The binder, a nanobody, covers a largely helical surface and its neighbouring loops on a DNA-binding CsgD family transcriptional regulator from Sphingomonas. Polar and charged side chains surround an exposed leucine on this surface. All structures and binding effects described here are computed predictions rather than measurements.

Target sequence: MNFYPNVRLTSREEEVCRLVIKGLSAAEIGHCLGISARTVDQHCNNVSLKLGSENRAHMVAHLLVRGLIVITTADL

Starting binder sequence: QVQLVESGGGLVQAGGSLRLSCAASGFTFSDASMGWYRQAPGKQRELVAAISDSGDTRYADFVKGRFTISRGNAKNTVYLQMNSLSVEDTAVYYCATMLNDEVTGRQRMYWGQGTQVTVSS

Predicted complex (target, then binder):
């Protein structure tokens, strides 16, 4: 159950954010997803803006605490 | 320097309308997502609406179709049309953008000074 129903990720935003959480760079994520690093950054910036987070680390904290992305040890 | 300057706030009766503007400078506006947030006394700042560089929009659930975000890229300005206002909409409204800092490359949020919206019953 999402505890913050007022903020939703698109499917692409979720894919990008999962890879950010794994520690991949924008270039690495772009390679994995077949999109440019600039497009990856645009997705991240839009997600951060929607969450009210101040930077990438803060964005990750919001994603996890709000339950927008759920991770397990397999994601590490 | 990134600057965001909000205007258009004020006092309005319930059921009324206001249009907020945010003039942006110091970055490539057409490449950036823009957002409106609000903060009422004693509450945390919350997203109202966002518009991506490609024009895709997102609204908080409490907006319920009453507000419309738009952007005028030629004027480097983002707008929030607010209709059917209620006393619960009383807050300071902030324009915001997320950019990658030119020097460090790091993601960073930039905020305007805010504009007060007061809805009287």
């Amino acid at each position: 159950m999402n505890f913050y129903p007022n903020v939703r990720l698109t499917s692409r935003e979720e894919e990008v954010c999962r890879l950010v959480i794994k520690g991949l760079s924008a270039a690495e994520i772009g390679h994995c997803l077949g999109i440019s690093a600039r497009t990856v950054d645009q997705h991240c910036n839009n997600v951060s803006l929607k969450l009210g987070s101040e930077n990438r680390a803060h964005m990750v904290a919001h994603l996890l605490v709000r339950g927008l992305i759920v991770i397990t040890t397999a994601d590490l | 320097q990134v600057q965001l300057v909000e205007s258009g706030g004020g006092l309005v009766q319930a059921g009324g309308s206001l249009r907020l503007s945010c003039a942006a400078s110091g970055f490539t506006f057409s490449d950036a997502s823009m957002g409106w947030y609000r903060q009422a006394p004693g509450k945390q700042r919350e997203l109202v609406a966002a518009i991506s560089d490609s024009g895709d929009t997102r609204y908080a659930d409490f907006v319920k179709g009453r507000f419309t975000i738009s952007r005028g890229n030629a004027k480097n300005t983002v707008y929030l049309q607010m209709n059917s206002l209620s006393v619960e909409d009383t807050a300071v409204y902030y324009c915001a953008t997320m950019l990658n800092d030119e020097v460090t490359g790091r993601q960073r949020m930039y905020w305007g000074q805010g504009t007060q919206v007061t809805v009287s019953s």

Numbering is sequential along each chain and follows no antibody scheme. In the starting model, the binder's framework Tyr37 rests on target Leu49 and Gly52 and hydrogen-bonds to their backbone, while binder Leu47 and Arg58 lie against target Lys50. Asp31, in the binder's first complementarity-determining region (CDR1), forms a salt bridge with target Arg38. CDR3 contributes Met98, Asn100, Gln107 and Met109. Each trial is compared with the parent sequence, meaning the best design up to that point.

## Trial 1: Position 99

If leucine 99 is mutated to isoleucine, predicted binding is comparable. Either isomer at this CDR3 position only grazes target Asn45. Binder Gln107 gains contact with target Arg56, but without evident benefit, and the parent sequence stands.

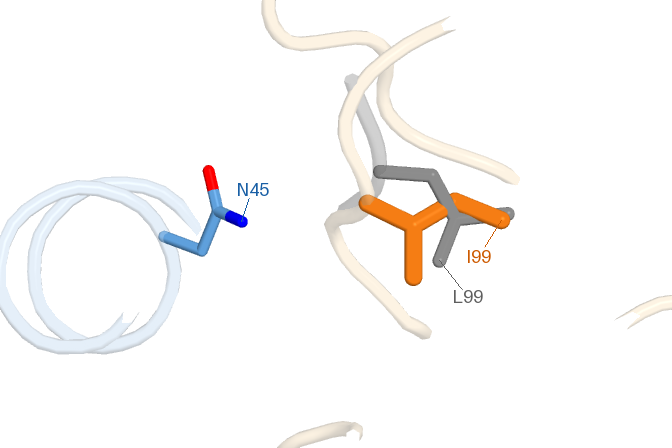
Leucine 99 to isoleucine near target Asn45, with the old side chain in gray, the new one in orange and the target residue in blue. The close-ups each come from a single predicted structure, whose polar contacts are dashed; the text goes by what most predictions agree on, which may be fewer bonds.

## Trial 2: Positions 33 and 99

Carrying serine 33 to threonine and leucine 99 to isoleucine, the binder is predicted to be impaired in binding. Ser33 in CDR1 lightly touches target Asn46 and Leu49, but the variant cannot be placed reliably on the target. Since isoleucine 99 alone is neutral, threonine is the likelier cause. Neither mutation is kept.

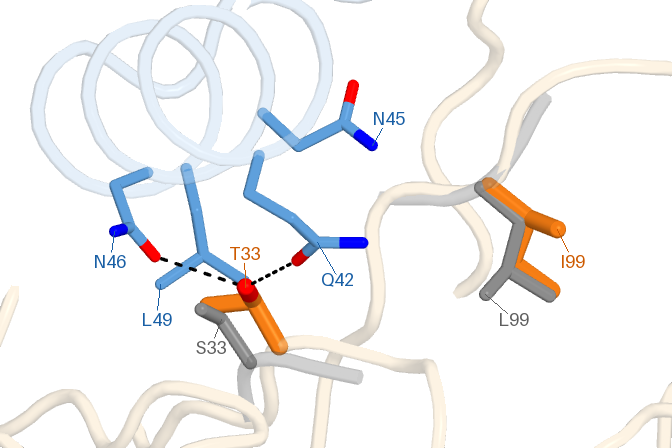
Serine 33 to threonine and leucine 99 to isoleucine, with target Gln42, Asn45, Asn46 and Leu49.

## Trial 3: Positions 96 and 97

Mutating alanine 96 to leucine and threonine 97 to leucine is expected to make the binder stick less tightly. Both original residues, at the start of CDR3, just reach target Leu49. The variant has no dependable bound structure. The leucines may be too large here, although their effects cannot be separated, and the pair is dropped.

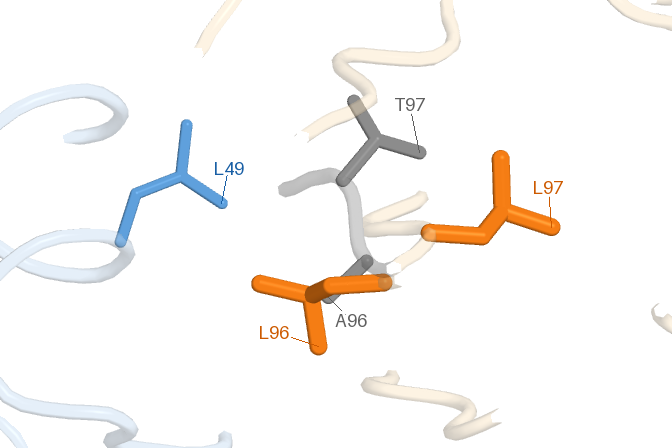
Alanine 96 to leucine and threonine 97 to leucine, with target Leu49.

## Trial 4: Position 107

For the glutamine 107 to tyrosine variant, modelled binding deteriorates. This CDR3 glutamine hydrogen-bonds to target Asn45 and Ser48 and to the backbone of target Cys44 and Arg56. With tyrosine, no convincing complex emerges. A flexible amide can donate and accept hydrogen bonds in a geometry that a bulky phenol probably cannot copy, and glutamine stays.

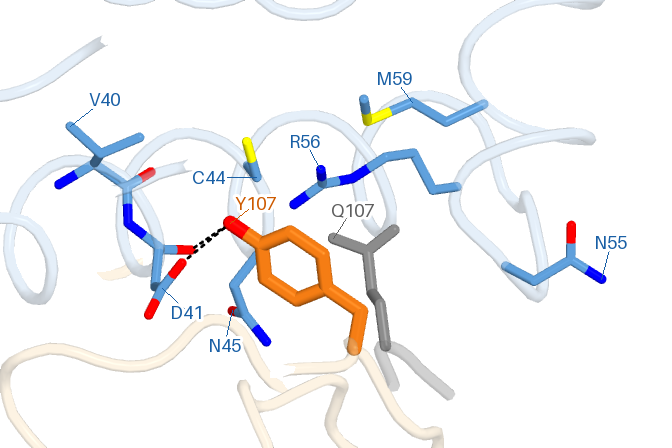
Glutamine 107 to tyrosine, with target residues including Cys44, Asn45, Asn55 and Arg56.

## Trial 5: Position 33

The predicted outcome of serine 33 to proline is a gain of affinity. Where serine only brushes target Asn46 and Leu49, proline sits against both and against target Asn45. Its compact ring offers the helix a nonpolar surface and may also stiffen CDR1. Threonine lacks this ring, which could explain why it shows no such benefit. Pro33 enters the parent sequence.

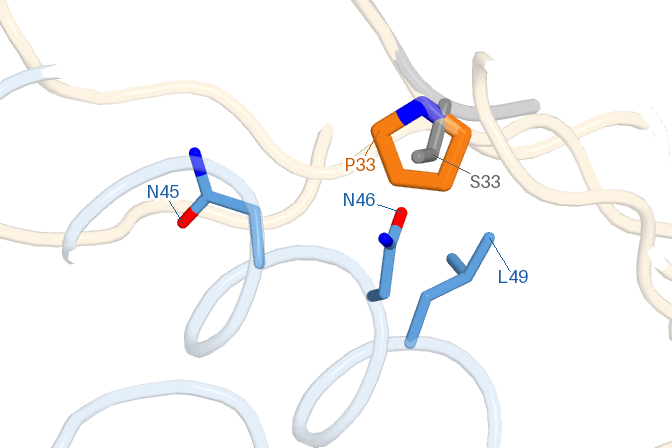
Serine 33 to proline, with target Asn45, Asn46 and Leu49.

## Trial 6: Position 31

If aspartate 31 is mutated to histidine, binding is expected to be comparable. The salt bridge from CDR1 to target Arg38 gives way to glancing contact with target Arg38 and Gln42, while binder Ala50 settles against target Lys50. The charge pair may contribute little, or the new packing may offset its loss. Aspartate is retained.

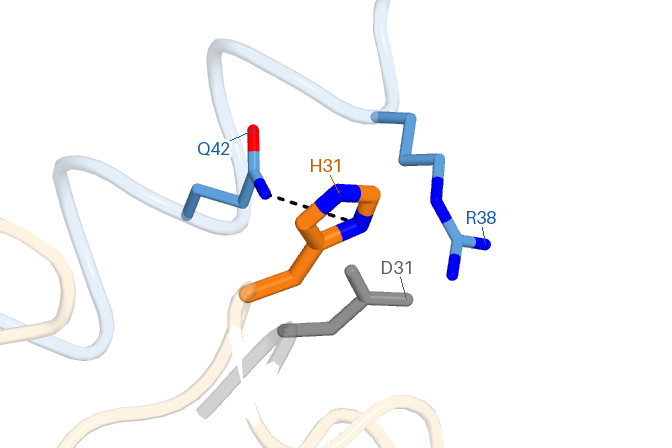
Aspartate 31 to histidine, with target Arg38 and Gln42.

## Trial 7: Positions 35 and 99

With glycine 35 to valine and leucine 99 to threonine, the binder is severely impaired in predicted binding. In the parent sequence, Gly35 of CDR1 lies just within reach of target Leu49, and Leu99 of target Asn45. The variant yields no trustworthy complex. Valine may crowd a site that suits glycine, but threonine could also be responsible. Both are discarded.

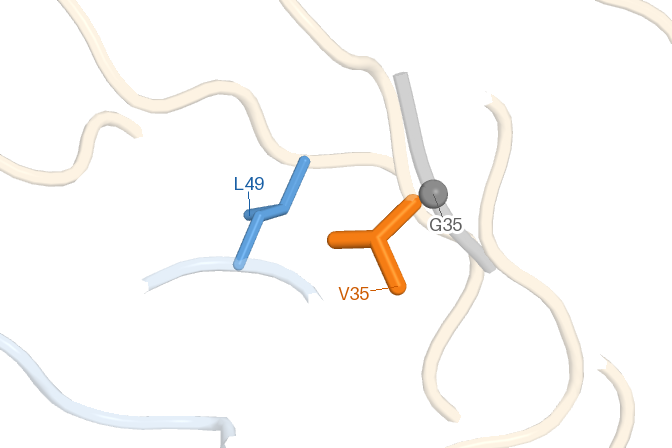
Glycine 35 to valine, with target Leu49.

## Trial 8: Positions 50 and 100

Put simply, alanine 50 to glutamine with asparagine 100 to alanine is predicted to make the binder stick far less tightly. Ala50 in CDR2 skims target Leu49 and Lys50, while Asn100 in CDR3 rests on target Asp41 and hydrogen-bonds to target Asn45. The variant's placement is uncertain, so added bulk, the missing amide or both may be at fault. The parent sequence stands.

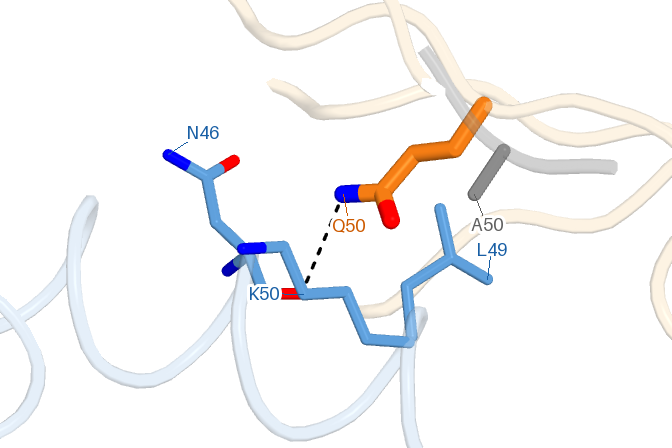
Alanine 50 to glutamine, with target Asn46, Leu49 and Lys50.

## Trial 9: Position 59

For the tyrosine 59 to tryptophan variant, computed binding is about unchanged. A marginal contact between this CDR2 residue and target Asn6 becomes a hydrogen bond from the binder's backbone, and binder Asp61 meets target Pro5. Extra contacts therefore need not improve a design, and tyrosine stays.

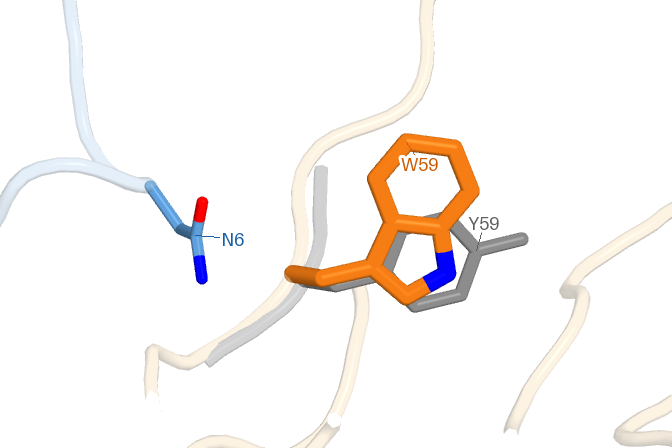
Tyrosine 59 to tryptophan, with target Asn6.

## Trial 10: Position 31

The predicted outcome of aspartate 31 to glutamate is essentially no change in affinity. Glutamate is longer by one methylene group and preserves the salt bridge to target Arg38. Together with the histidine result, this suggests a tolerant position. The parent sequence keeps aspartate.

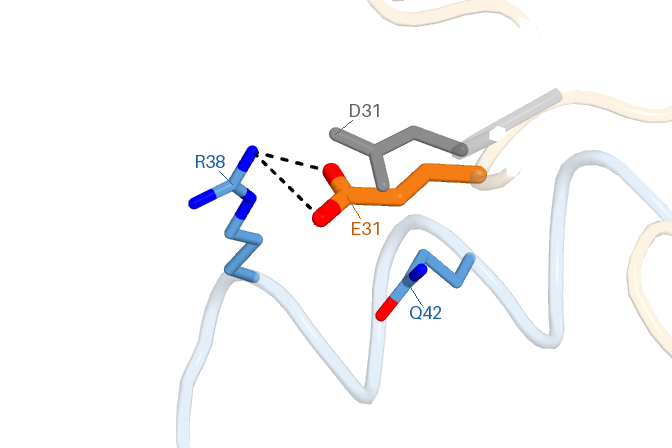
Aspartate 31 to glutamate, with target Arg38 and Gln42.

## Trial 11: Position 98

If methionine 98 is mutated to tyrosine, binding is expected to be poorer. Tyrosine keeps methionine's packing against target Asn45, Ser48 and Leu49, reaches target Asn55 and hydrogen-bonds to the backbone of target Arg56. However, binder Asn100 loses its hold on target Asp41 and Asn45, and binder Gln107 loses its bond to the backbone of target Cys44. The large ring appears to gain contacts at the expense of its CDR3 neighbours, and it is not adopted.

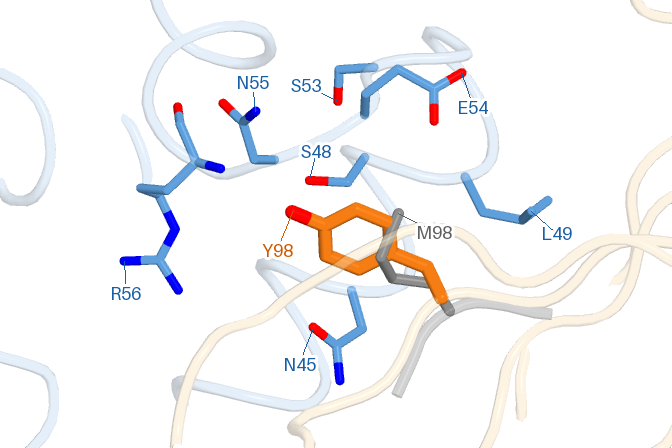
Methionine 98 to tyrosine, with target residues including Asn45, Ser48, Leu49, Asn55 and Arg56.

## Trial 12: Position 97

Carrying threonine 97 to tryptophan, the binder is predicted to be greatly impaired in binding. Threonine makes only slight contact with target Leu49, and the variant has no reliable bound arrangement. A lack of room at the base of CDR3 would fit both this result and the earlier leucine pair. Threonine remains.

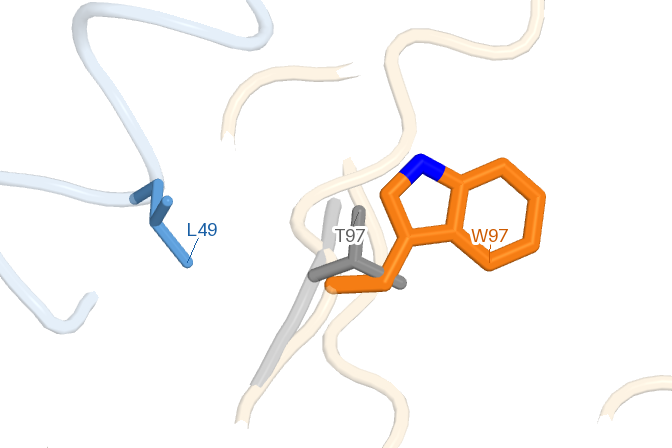
Threonine 97 to tryptophan near target Leu49, with the variant laid onto the earlier design's pose.

## Trial 13: Position 58

Mutating arginine 58 to phenylalanine is expected to make the binder stick more tightly. This CDR2 arginine hydrogen-bonds to the backbone of target Arg8 but holds its positive charge close to that of target Lys50. Phenylalanine gives up the bond and lies against target Asn6, Val7 and Lys50. Relief of repulsion and new packing probably both help, since an uncharged ring suits valine and the hydrocarbon stem of lysine. Phe58 joins Pro33 in the parent sequence.

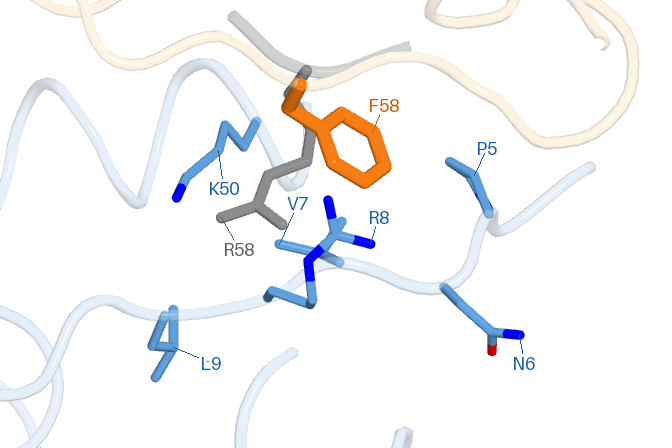
Arginine 58 to phenylalanine, with target residues including Asn6, Val7, Arg8 and Lys50.

## Trial 14: Position 99

For the leucine 99 to phenylalanine variant, predicted binding deteriorates. Both side chains scarcely reach target Asn45, so the contacts do not explain the loss. The mutation is set aside.

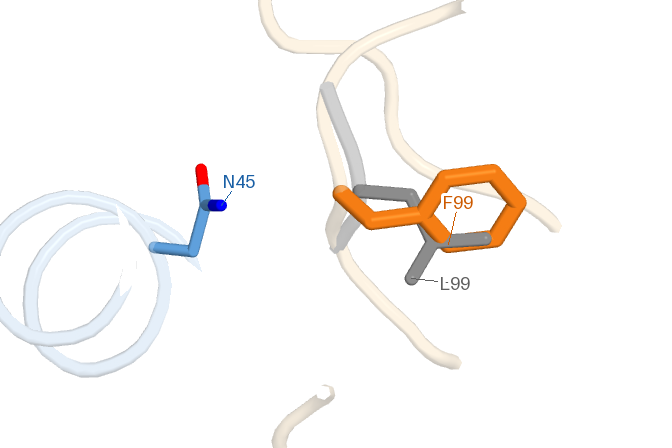
Leucine 99 to phenylalanine, with target Asn45.

## Trial 15: Position 107

The computed outcome of glutamine 107 to serine is a loss of affinity. The hydrogen bonds to target Cys44, Asn45, Ser48 and Arg56 disappear, leaving faint contact with target Asn45, Glu54, Asn55 and Arg56. Serine is polar but presumably too short. Taken with tyrosine, it suggests that both reach and shape matter, and glutamine is kept.

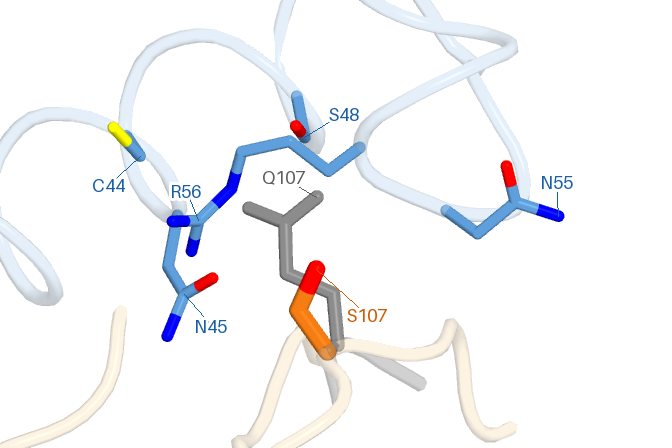
Glutamine 107 to serine, with target Cys44, Asn45, Ser48, Asn55 and Arg56.

## Trial 16: Position 103

If valine 103 is mutated to arginine, modelled binding is comparable. Neither residue at this CDR3 position makes lasting contact with the target, which probably explains why so large a change in size and charge has little effect. Valine stays.

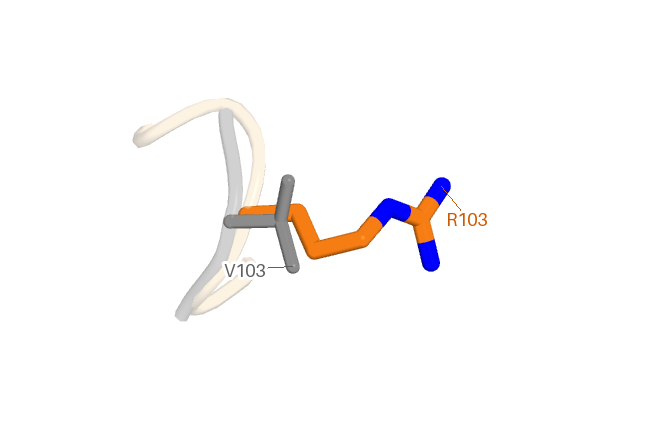
Valine 103 to arginine, with no target residue close enough to be drawn.

## Trial 17: Positions 98 and 99

Carrying methionine 98 to valine and leucine 99 to isoleucine, the binder is improved in predicted binding. Valine covers target Asn45, Ser48 and Leu49 as methionine does, and residue 99 still only grazes target Asn45. Binder Gln107 gives up its hydrogen bonds to target Cys44 and Asn45 and its contact with target Asn55, but gains packing and a new hydrogen bond at target Arg56. Binder Met109 gains contact with target Ser53.

A compact residue at 98 may let CDR3 settle more favorably, in contrast to tyrosine. Isoleucine 99 alone is neutral in the starting design, but valine is never tested alone, so the gain belongs to the pair. Both are carried forward.

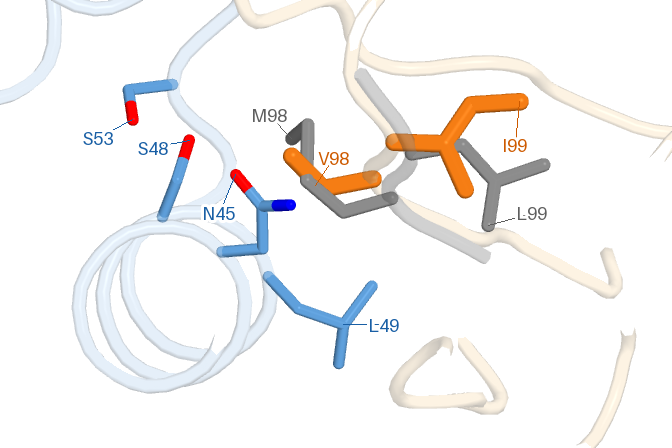
Methionine 98 to valine and leucine 99 to isoleucine, with target Asn45, Ser48, Leu49 and Ser53.

## The resulting design

Best sequence overall: QVQLVESGGGLVQAGGSLRLSCAASGFTFSDAPMGWYRQAPGKQRELVAAISDSGDTFYADFVKGRFTISRGNAKNTVYLQMNSLSVEDTAVYYCATVINDEVTGRQRMYWGQGTQVTVSS

This design combines serine 33 to proline, arginine 58 to phenylalanine, methionine 98 to valine and leucine 99 to isoleucine. Its predicted binding is far better than that of the starting design, and its interface is modelled with confidence.

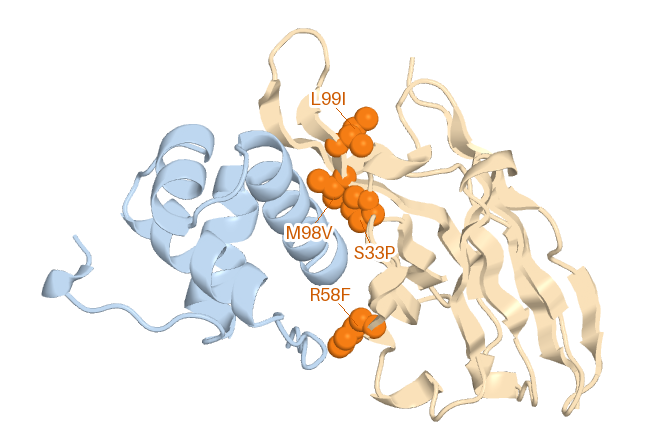
The whole final complex, with the target in pale blue, the binder in pale orange and the side chains that differ from the start as orange spheres.

## What the target asks of a binder

The predictions favor compact nonpolar side chains against the target helix around Asn45 and Leu49: proline at binder position 33, and valine at 98 paired with isoleucine at 99. Beside target Lys50, they favor an uncharged aromatic ring at binder position 58. Binder position 107 is best served by glutamine, whose amide reaches target Ser48 and Arg56.

Other binder residues complete the modelled interface, though none is tested alone. Tyr37 and Met109 cover the target loop around Gly52, and Leu47 meets target Lys50. Binder Gln44, Asp53 and Asn100 hydrogen-bond to target Asn2, Asn46 and Asn45, respectively. Binder positions 31, 59 and 103 tolerate the substitutions tried but gain nothing from them.

In the binder, the predictions disfavor a positive charge at 58, aromatic bulk at 97, 98 or 99, tyrosine or serine at 107, and probably threonine at 33. They also suggest caution in enlarging Gly35, Ala50 or Ala96 or removing the amide of Asn100, although that evidence comes only from paired mutations. A residue that scarcely meets the target does not necessarily have room to grow.